Designing a minibinder against a TetR family regulator from Thermanaerovibrio

The binder covers a mostly helical surface of its target, a TetR family transcriptional regulator from Thermanaerovibrio. Most of this patch lies near the amino terminus, where aromatic and aliphatic side chains are interspersed with charged ones. All structures and binding outcomes described here are computed, and none is measured by experiment.

Target sequence: MSSDAKRAIVSSAREIFARRGYDGASVDAIVKSAGVSKGAFYWHFQSKFDLFRRVMEDEVERIVSHFGETPESGLDVVDVIHADGEGLIRRLFQDGCSLPLWFELVLSAHRGVQGMVDLAEALRMRVKEDMRDRLSRARLDLADRGLEDLLCVFFDGIMFNVGIWLDLDSALGLWRRGCGALVGGADRG

Starting binder, 87 residues: SSEEVRQVALDLAAVAQAVDNAIADGIKFEADLREAERHLLEDMEELQEMLDASTDPEERRIIEAALREGRRSYEEQFPRAYRLLRQ

In silico complex, binder last:
């Protein structure tokens, strides 16, 4: 059935893109791994890039779906930001595909691949919009876009280091310490 | 077999349609376009071999229609896609 074939293609592509990078992943390899025809691929996706965009949109959905898991009531704003980041760091690190996929996107964007630049910008905007909505729902008055960028950049730095130069516990410790410093610099009242 | 012919014809049609759609939305990567082009040409070659061997009129009609679609895509749509990609 066409829905089953689409899901198989996306699932196979996620693993192959993560393991081989964008250029190393061919439509042939993806459809072979998914157990479908190349016709099924082209029926669902206009290109390999169209498929990569879908894989990355699913990655963002995994991130934003966790913004509501920690209750806001009774928590300081630093505790909310810390808990959200800790959960994401653990999940992205433990998932063997997530970090390679994000690094593939970022590397390709830095190399000037136009579609990757546009995709990276769109996905970052989606994450920031959902983060802003979460903070608003928690009745947190931190609407400072500079702070959002600082938190994103700091989080990115943690993810760049974890599993290579920092173990998980060290990465989580730095996240907590840095969140306190970054948010504590804002007027909490 | 007639099922294999139908499957290859459907694969060719899907590739051709994907390129038509990509022309409308823009194709971003030349290497991806080259891979799709290879897939189209492979389907056309396979269908030509099946046509050369087939004596079933219905099968031949399906193959000939698919090959016409493939030639149009290869001769008209792929060159347009490459031009758009390269500006």
């Amino acid at each position: 059935m066409s829905s089953d074939a689409k899901r198989a293609i996306v699932s196979s592509a996620r693993e192959i893109f993560a393991r081989r990078g964008y250029d190393g992943a061919s439509v042939d390899a993806i459809v072979k791994s998914a157990g479908v025809s190349k016709g099924a691929f082209y029926w669902h996706f206009q290109s390999k890039f169209d498929l990569f965009r879908r894989v990355m949109e699913d990655e963002v959905e995994r991130i934003v779906s966790h913004f509501g898991e920690t209750p806001e009531s009774g928590l300081d704003v630093v505790d909310v930001i810390h808990a959200d980041g800790e959960g994401l760091i653990r999940r992205l690190f433990q998932d063997g595909c997530s970090l390679p996929l994000w690094f593939e996107l970022v590397l390709s964007a830095h190399r000037g691949v136009q579609g990757m630049v546009d995709l990276a910008e769109a996905l970052r905007m989606r994450v920031k919009e959902d983060m802003r909505d979460r903070l608003s729902r928690a009745r947190l008055d931190l609407a400072d876009r500079g702070l959002e960028d600082l938190l994103c950049v700091f989080f990115d730095g943690i993810m760049f280091n974890v599993g290579i130069w920092l173990d998980l516990d060290s990465a989580l410790g730095l996240w907590r310490r840095g969140c306190g410093a970054l948010v504590g610099g804002a007027d909490r009242g | 077999s007639s099922e294999e012919v139908r499957q290859v014809a459907l694969d060719l049609a899907a590739v051709a349609q994907a390129v038509d759609n990509a022309i409308a939305d823009g194709i971003k990567f030349e290497a991806d376009l080259r891979e799709a082009e290879r897939h189209l040409l492979e389907d056309m070659e396979e269908l030509q071999e099946m046509l050369d061997a087939s004596t079933d009129p219905e099968e031949r009609r399906i193959i000939e229609a698919a090959l016409r679609e493939g030639r149009r895509s290869y001769e008209e749509q792929f060159p347009r896609a490459y031009r758009l990609l390269r500006q």

In the starting model, binder helix 1 runs past target Gly39, Tyr42 and Gln46. The following loop reaches target Tyr22 and Phe49, and helix 2 crosses target Val27, Asp28, Lys38 and Lys48. Every edit is made in the binder, and each variant is compared with its parent, the best design so far.

Variant 1. Glu35Asn changes a helix 2 residue that lies against target Ser26 and Val27 and hydrogen bonds to the backbone of Val27 and Asp28, close to the latter's negative charge. The calculation strongly disfavors the variant, and the parent stays. No reliable bound pose emerges. The shorter, neutral amide probably loses more in backbone hydrogen bonding than it gains by relieving repulsion.

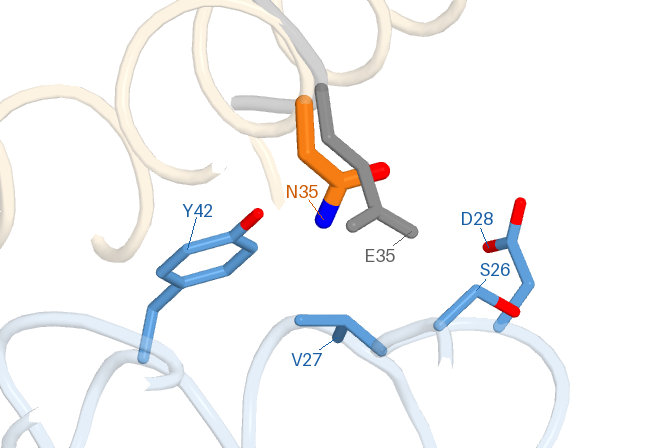
Glu35Asn is laid onto the parent's pose, with the old side chain gray, the new one orange, and target Ser26, Val27, Asp28 and Tyr42 blue. Throughout, dashed lines are the polar contacts of just the one model drawn; some don't hold up in repeat predictions, and the text doesn't count them.

Variant 2. Asp11His/Ala14Phe alters helix 1, where both original residues touch target Gly39 and the alanine also meets target Tyr42. Predicted affinity is far lower, so neither edit is kept. The binder cannot be placed with confidence. Rings may be too bulky where the helix approaches a glycine, although the two effects cannot be separated.

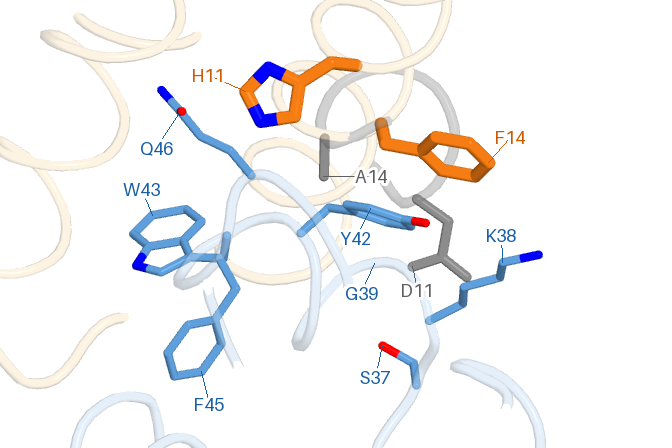
Asp11His/Ala14Phe is shown with nearby target residues, including Gly39, Tyr42 and Trp43.

Variant 3. Glu35Ser/His39Gln replaces the backbone-binding glutamate and a histidine one turn along helix 2. That histidine touches target Val27 and Lys38 and hydrogen bonds to target Asp28 and Tyr42. The pair is predicted to destabilize the complex greatly and is dropped. With no dependable pose to inspect, the likely explanation is that neighboring polar anchors are disturbed together.

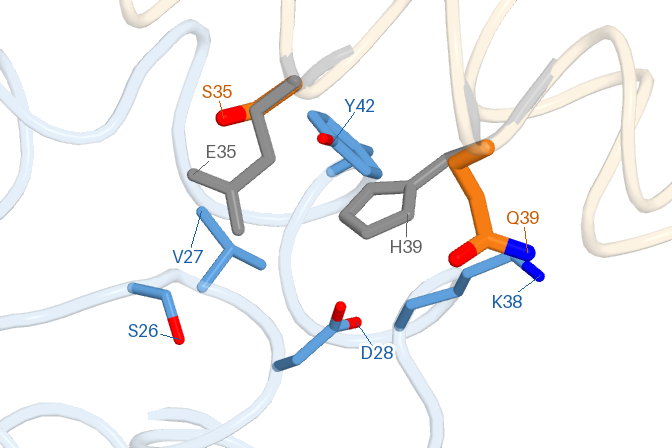
Glu35Ser/His39Gln is overlaid on the parent's pose beside target Ser26, Val27, Asp28, Lys38 and Tyr42.

Variant 4. Val15Ile adds one carbon to a helix 1 side chain resting against target Tyr42. The variant is favored by the calculation and becomes the parent. Binder Ile15 meets the same tyrosine, so the gain plausibly comes from fuller hydrophobic packing against the ring.

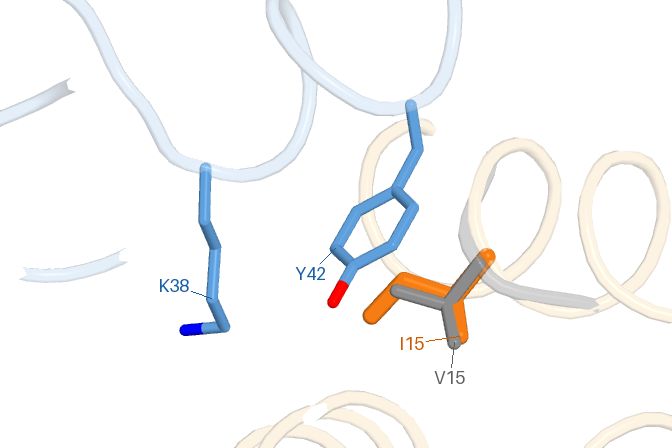
Val15Ile is shown with target Lys38 and Tyr42.

Variant 5. Gln17Arg/Lys28Val changes a helix 1 glutamine with no persistent target contact and a loop lysine that only grazes target Asp118 in the parent. This design is expected to be a much stronger binder, and both edits are carried forward. Binder Arg17 lies against target Trp43, while binder Val28 has no consistent partner. Arginine suits an aromatic neighbor because its flat, charged end can stack on a ring, but the valine could also help by altering the loop.

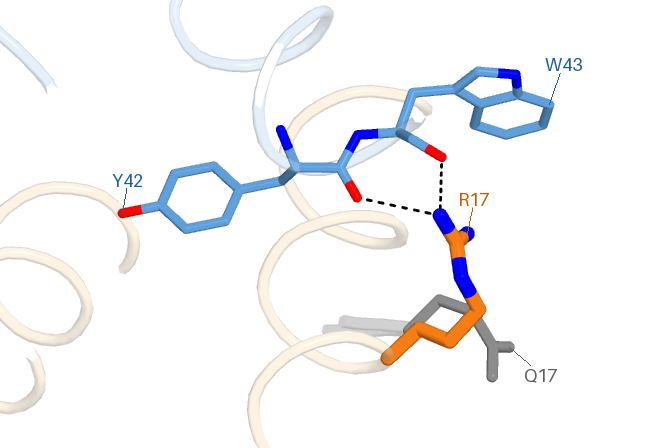
Gln17Arg is shown with target Tyr42 and Trp43.

Variant 6. Ala18Met/Asp32Gly replaces a helix 1 alanine touching target Gln46 and a helix 2 aspartate that hydrogen bonds to target Tyr22 and pairs with target Lys48. The result is far inferior by the score and is discarded. Its position on the target is uncertain. Glycine removes the carboxylate and tends to loosen helices, while methionine may crowd the interface; either could be responsible.

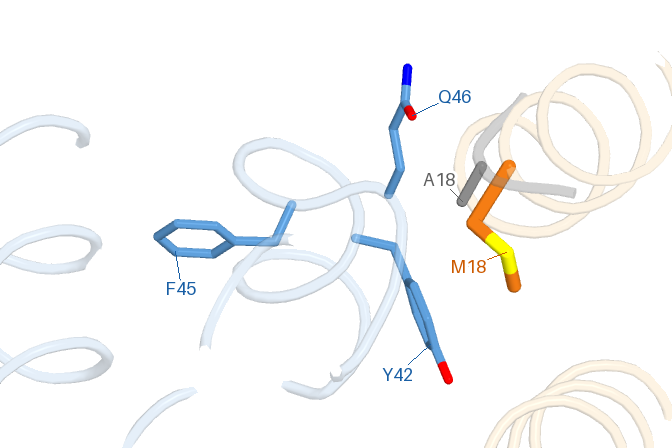
Ala18Met appears beside target Tyr42, Phe45 and Gln46.

Variant 7. Phe29His/His39Asn edits the loop phenylalanine nestled among target Tyr22, Phe49 and Val113, along with the histidine bridging target Asp28 and Tyr42. Predicted affinity is much lower, and the parent stands. No trustworthy complex is obtained. A polar ring may suit the hydrophobic cluster poorly, and asparagine may be too short to maintain the bridge.

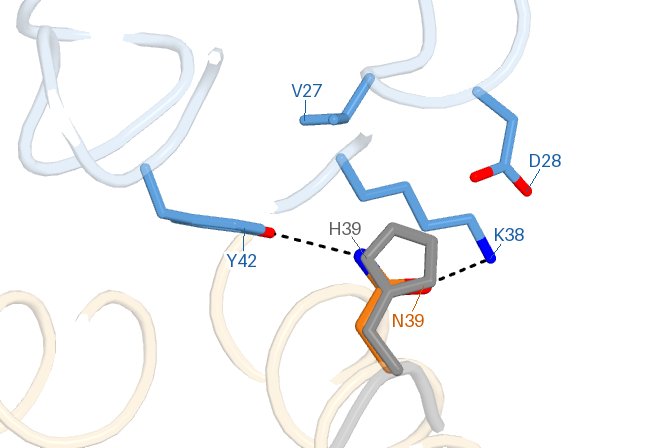
His39Asn is shown with target Val27, Asp28, Lys38 and Tyr42.

Variant 8. Gln7Glu/Val19Leu changes two helix 1 residues that have no regular contact with the target. The pair is predicted to stabilize the complex, giving a new parent. Binder Glu7 still has no target partner, and binder Leu19 merely brushes target Gln46. These contacts do not explain the gain, though leucine's greater preference for helices might contribute.

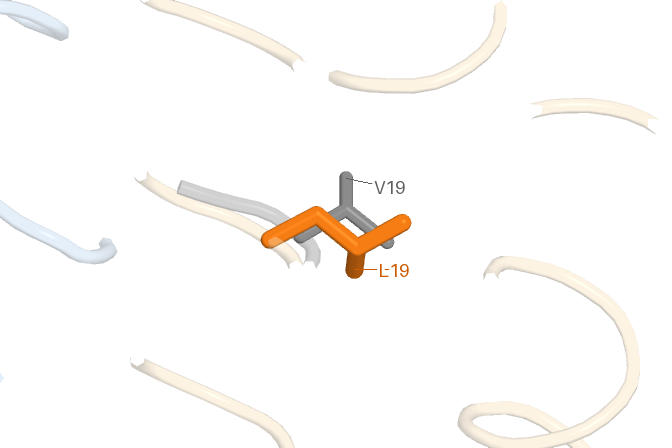
Val19Leu is shown with no target residue near enough to draw.

Variant 9. His39Asp/Glu75Arg replaces the histidine bonded to target Asp28 and Tyr42 and reverses a helix 3 charge that has no lasting target contact. The calculation heavily disfavors the combination, which is not retained. Binder Asp39 forms a salt bridge with target Lys38 and a hydrogen bond to target Tyr42, but leaves target Val27 and Asp28. Binder Asp43 loses its own bridge to that lysine, and binder Arg75 finds no target partner. The aspartate seems to trade one salt bridge for another while giving up the ring's packing.

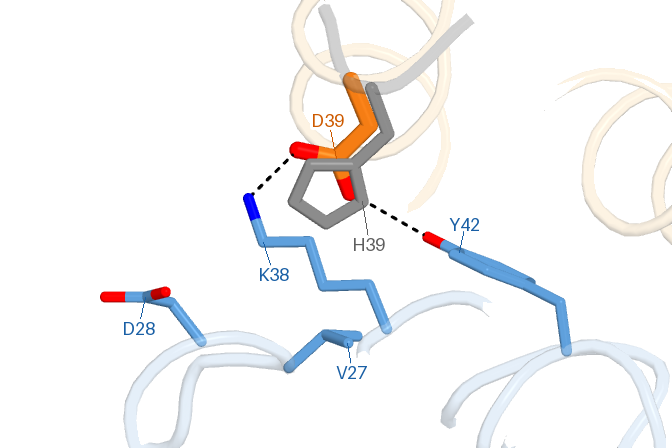
His39Asp appears among target Val27, Asp28, Lys38 and Tyr42.

Variant 10. Asp32Asn/Ala36Ile neutralizes the helix 2 partner of target Tyr22 and Lys48 and enlarges an alanine facing target Tyr42. A much weaker binder is expected, and the parent is kept. Binder Asn32 bonds to target Ser47 instead, while Ile36 still meets target Tyr42. Helix 1 gains contacts at target Ser37 and Gly39, but binder Phe29 leaves target Tyr22 and Val113, and binder Glu35 leaves target Ser26. Lost charge, added bulk or both appear to shift the binder.

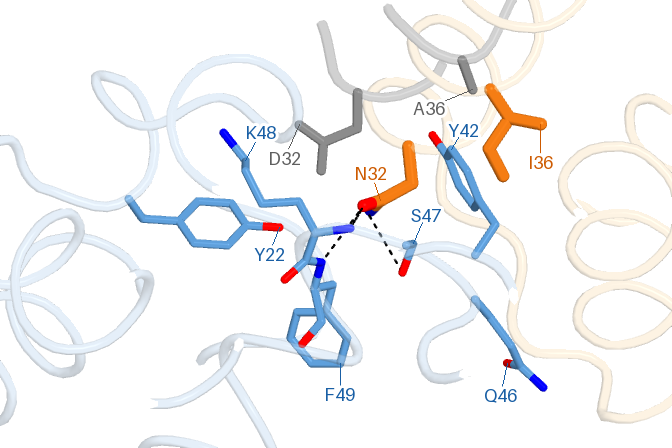
Asp32Asn/Ala36Ile is shown with target residues including Tyr22, Tyr42, Ser47 and Lys48.

Variant 11. Asp25Asn/Asp43Glu edits two salt bridges, from helix 1 to target Arg53 and from helix 2 to target Lys38. Predicted affinity is essentially unchanged, so the parent remains. Binder Asn25 hydrogen bonds to target Gln46, and binder Glu43 and Glu42 both pair with target Lys38. In the loop, binder Val28 reaches target Phe49 and Gly115 as binder Ile27 leaves the former. The new interactions may simply offset those lost.

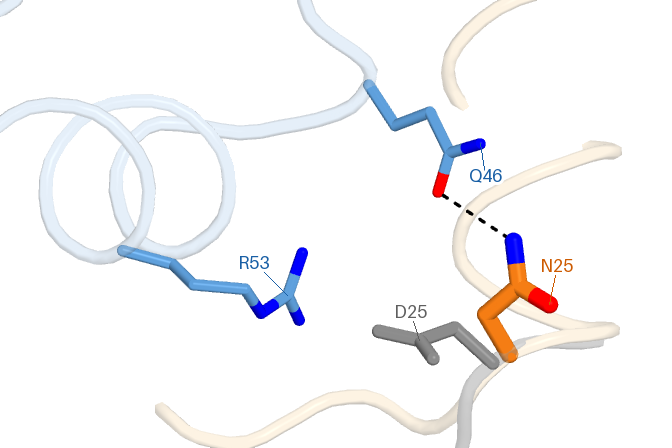
Asp25Asn is shown with target Gln46 and Arg53.

Variant 12. Ile15Val shortens the helix 1 side chain lying against target Tyr42, restoring the starting residue. The edit is disfavored by the calculation, and isoleucine stays. Valine still touches the ring, presumably less fully. Together with variant 4, this shows the same preference in two different backgrounds.

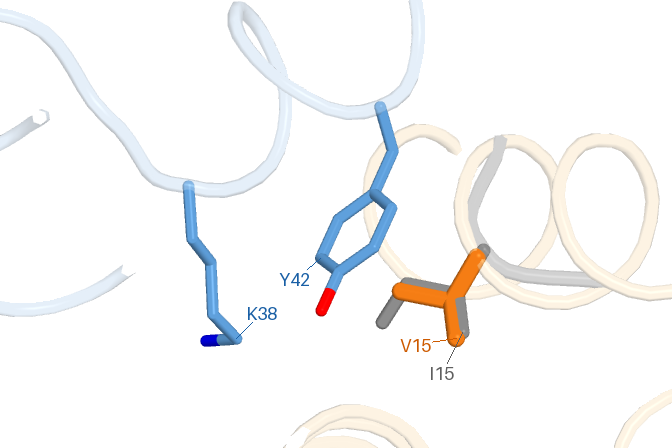
Ile15Val appears beside target Lys38 and Tyr42.

Variant 13. Ile15Ala/Asn21Ser trims the helix 1 residues that touch target Tyr42 and Gln46, respectively. The variant is inferior by the score and is set aside. Both smaller residues keep their partners, but binder Ala36 and His39 no longer pack against target Tyr42. Isoleucine may help organize the packing around that ring, although the serine could share responsibility.

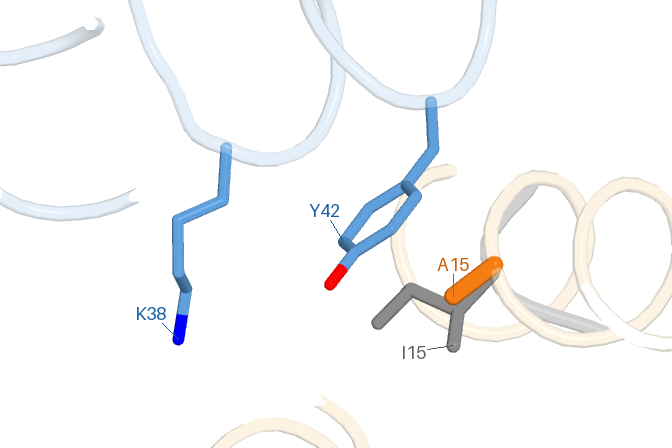
Ile15Ala is shown with target Lys38 and Tyr42.

Variant 14. Ala14Ser/Ile15Val changes adjacent helix 1 residues that both rest on target Tyr42. The edits are predicted to destabilize the complex and are not adopted. Both contacts persist. Since valine alone is disfavored in variant 12, it may account for the loss, leaving the effect of serine unresolved.

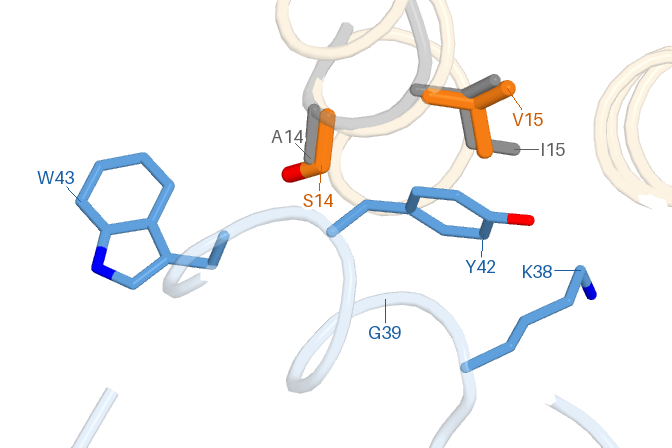
Ala14Ser/Ile15Val is shown with target Lys38, Gly39, Tyr42 and Trp43.

Variant 15. Asn21His/His39Arg alters a helix 1 contact with target Gln46 and the histidine between target Asp28 and Tyr42. The design is expected to be a far weaker binder, leaving the parent in place. The calculation settles on no convincing pose. Arginine could in principle pair with target Asp28, but it may be too long or be repelled by target Lys38. The edit at binder position 21 may also matter.

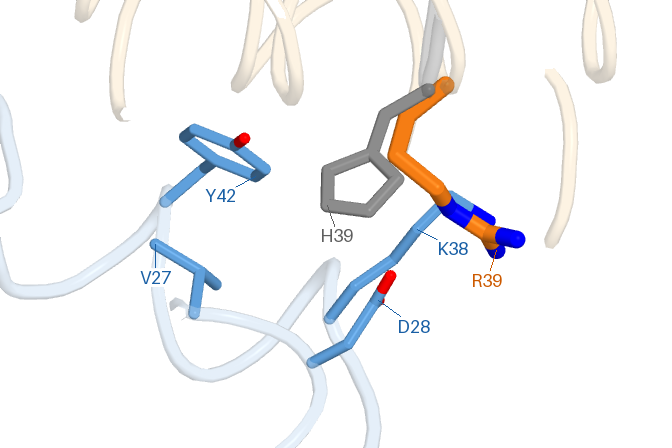
His39Arg is overlaid on the parent's pose with target Val27, Asp28, Lys38 and Tyr42.

Variant 16. Ala22Val/Ile27Val enlarges a helix 1 residue that skims target Gln46 and shortens a loop residue touching target Phe49 and Gly115. The variant is about level with the parent by the score and does not replace it. Binder Val22 now rests against target Gln46, while binder Val27 keeps only target Phe49. A small packing gain may balance a small loss.

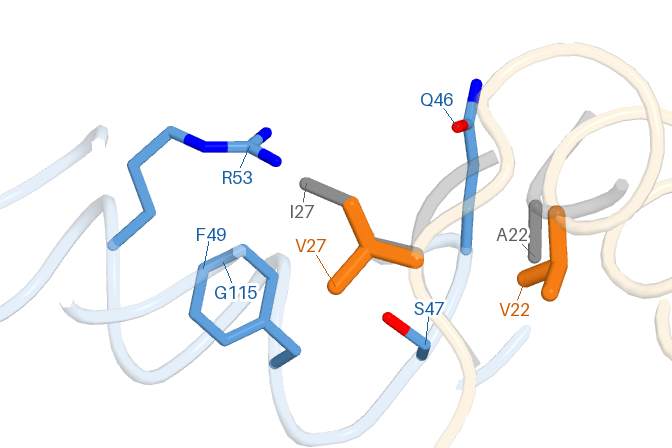
Ala22Val/Ile27Val is shown with target residues including Gln46, Phe49 and Gly115.

Variant 17. Ile27Val/Glu35Ile combines the same loop edit with replacement of the glutamate bonded to the backbone of target Val27 and Asp28. Predicted affinity is lower, and neither edit is kept. Binder Ile35 touches target Val27, but its side chain cannot hydrogen bond. Binder Val27 loses steady contact, and binder Phe29 leaves target Tyr22 and Val113. Helix 1 gains hydrogen bonds to the backbone of target Gly39 and Trp43, while binder Ala18 leaves target Gln46. Because variant 16 tolerates the loop edit, loss of the glutamate is the likelier cause.

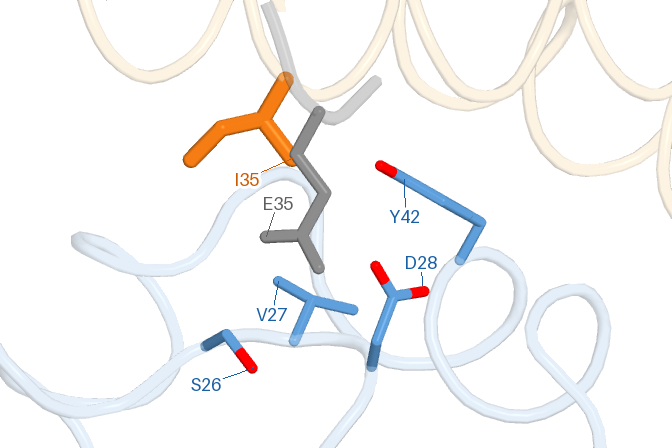
Glu35Ile appears beside target Ser26, Val27, Asp28 and Tyr42.

Variant 18. Asp43Phe puts an aromatic ring in place of the helix 2 carboxylate paired with target Lys38. The calculation has no clear preference, so the parent is retained. Binder Phe43 lies against the lysine, and binder Glu42 takes over the salt bridge, which probably cushions the change. Elsewhere, binder Ala14 gains contact with target Trp43 and binder Ala36 leaves target Tyr42.

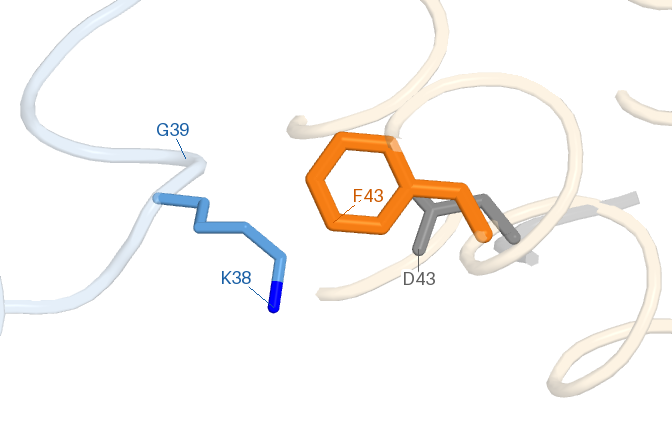
Asp43Phe is shown with target Lys38 and Gly39.

The best design overall is variant 8, which carries Gln7Glu/Val15Ile/Gln17Arg/Val19Leu/Lys28Val. Its predicted affinity is far higher than that of the starting binder, and its interface is modelled with confidence.

Final binder: SSEEVREVALDLAAIARALDNAIADGIVFEADLREAERHLLEDMEELQEMLDASTDPEERRIIEAALREGRRSYEEQFPRAYRLLRQ

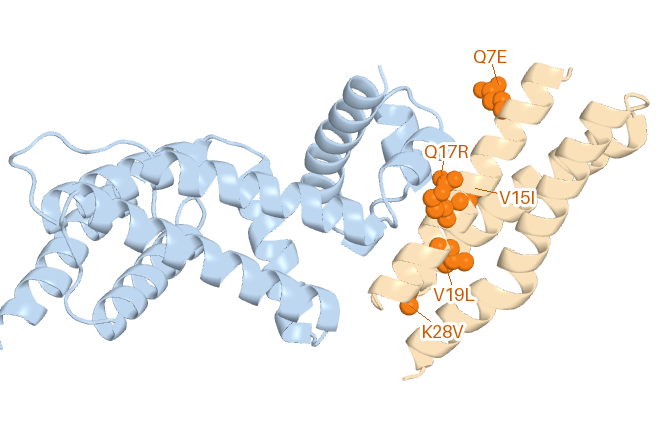
The whole final complex is shown with the target pale blue, the binder pale orange, and side chains that differ from the start as orange spheres.

The predictions favor a binder that surrounds target Tyr42, using Ala14, Ile15 and Ala18 from helix 1 and Ala36 and His39 from helix 2. Isoleucine over valine at binder position 15 is the best isolated gain. The alanines are safest left small, although the evidence against enlarging them comes from paired edits. Binder Arg17 with Val28, and Glu7 with Leu19, are favored as pairs for less certain reasons; the arginine's contact with target Trp43 is not a steady feature of the final model.

Around this center, the predictions favor keeping three polar residues on helix 2: Asp32 for target Tyr22 and Lys48, Glu35 for the backbone of target Val27 and Asp28, and His39 for the side chains of target Asp28 and Tyr42. Every variant that replaces one of them is disfavored, though only Glu35 is changed alone. The binder loop supplies hydrophobic contacts, with Ile27 and Phe29 against target Phe49 and Phe29 also reaching target Tyr22 and Val113. The salt bridges from binder Asp25 to target Arg53 and from binder Asp43 to target Lys38 appear more replaceable. The changes to avoid, by these predictions, are shrinking binder position 15, crowding the alanines, making position 29 polar and exchanging the polar anchors of helix 2, even one that sits near a like charge.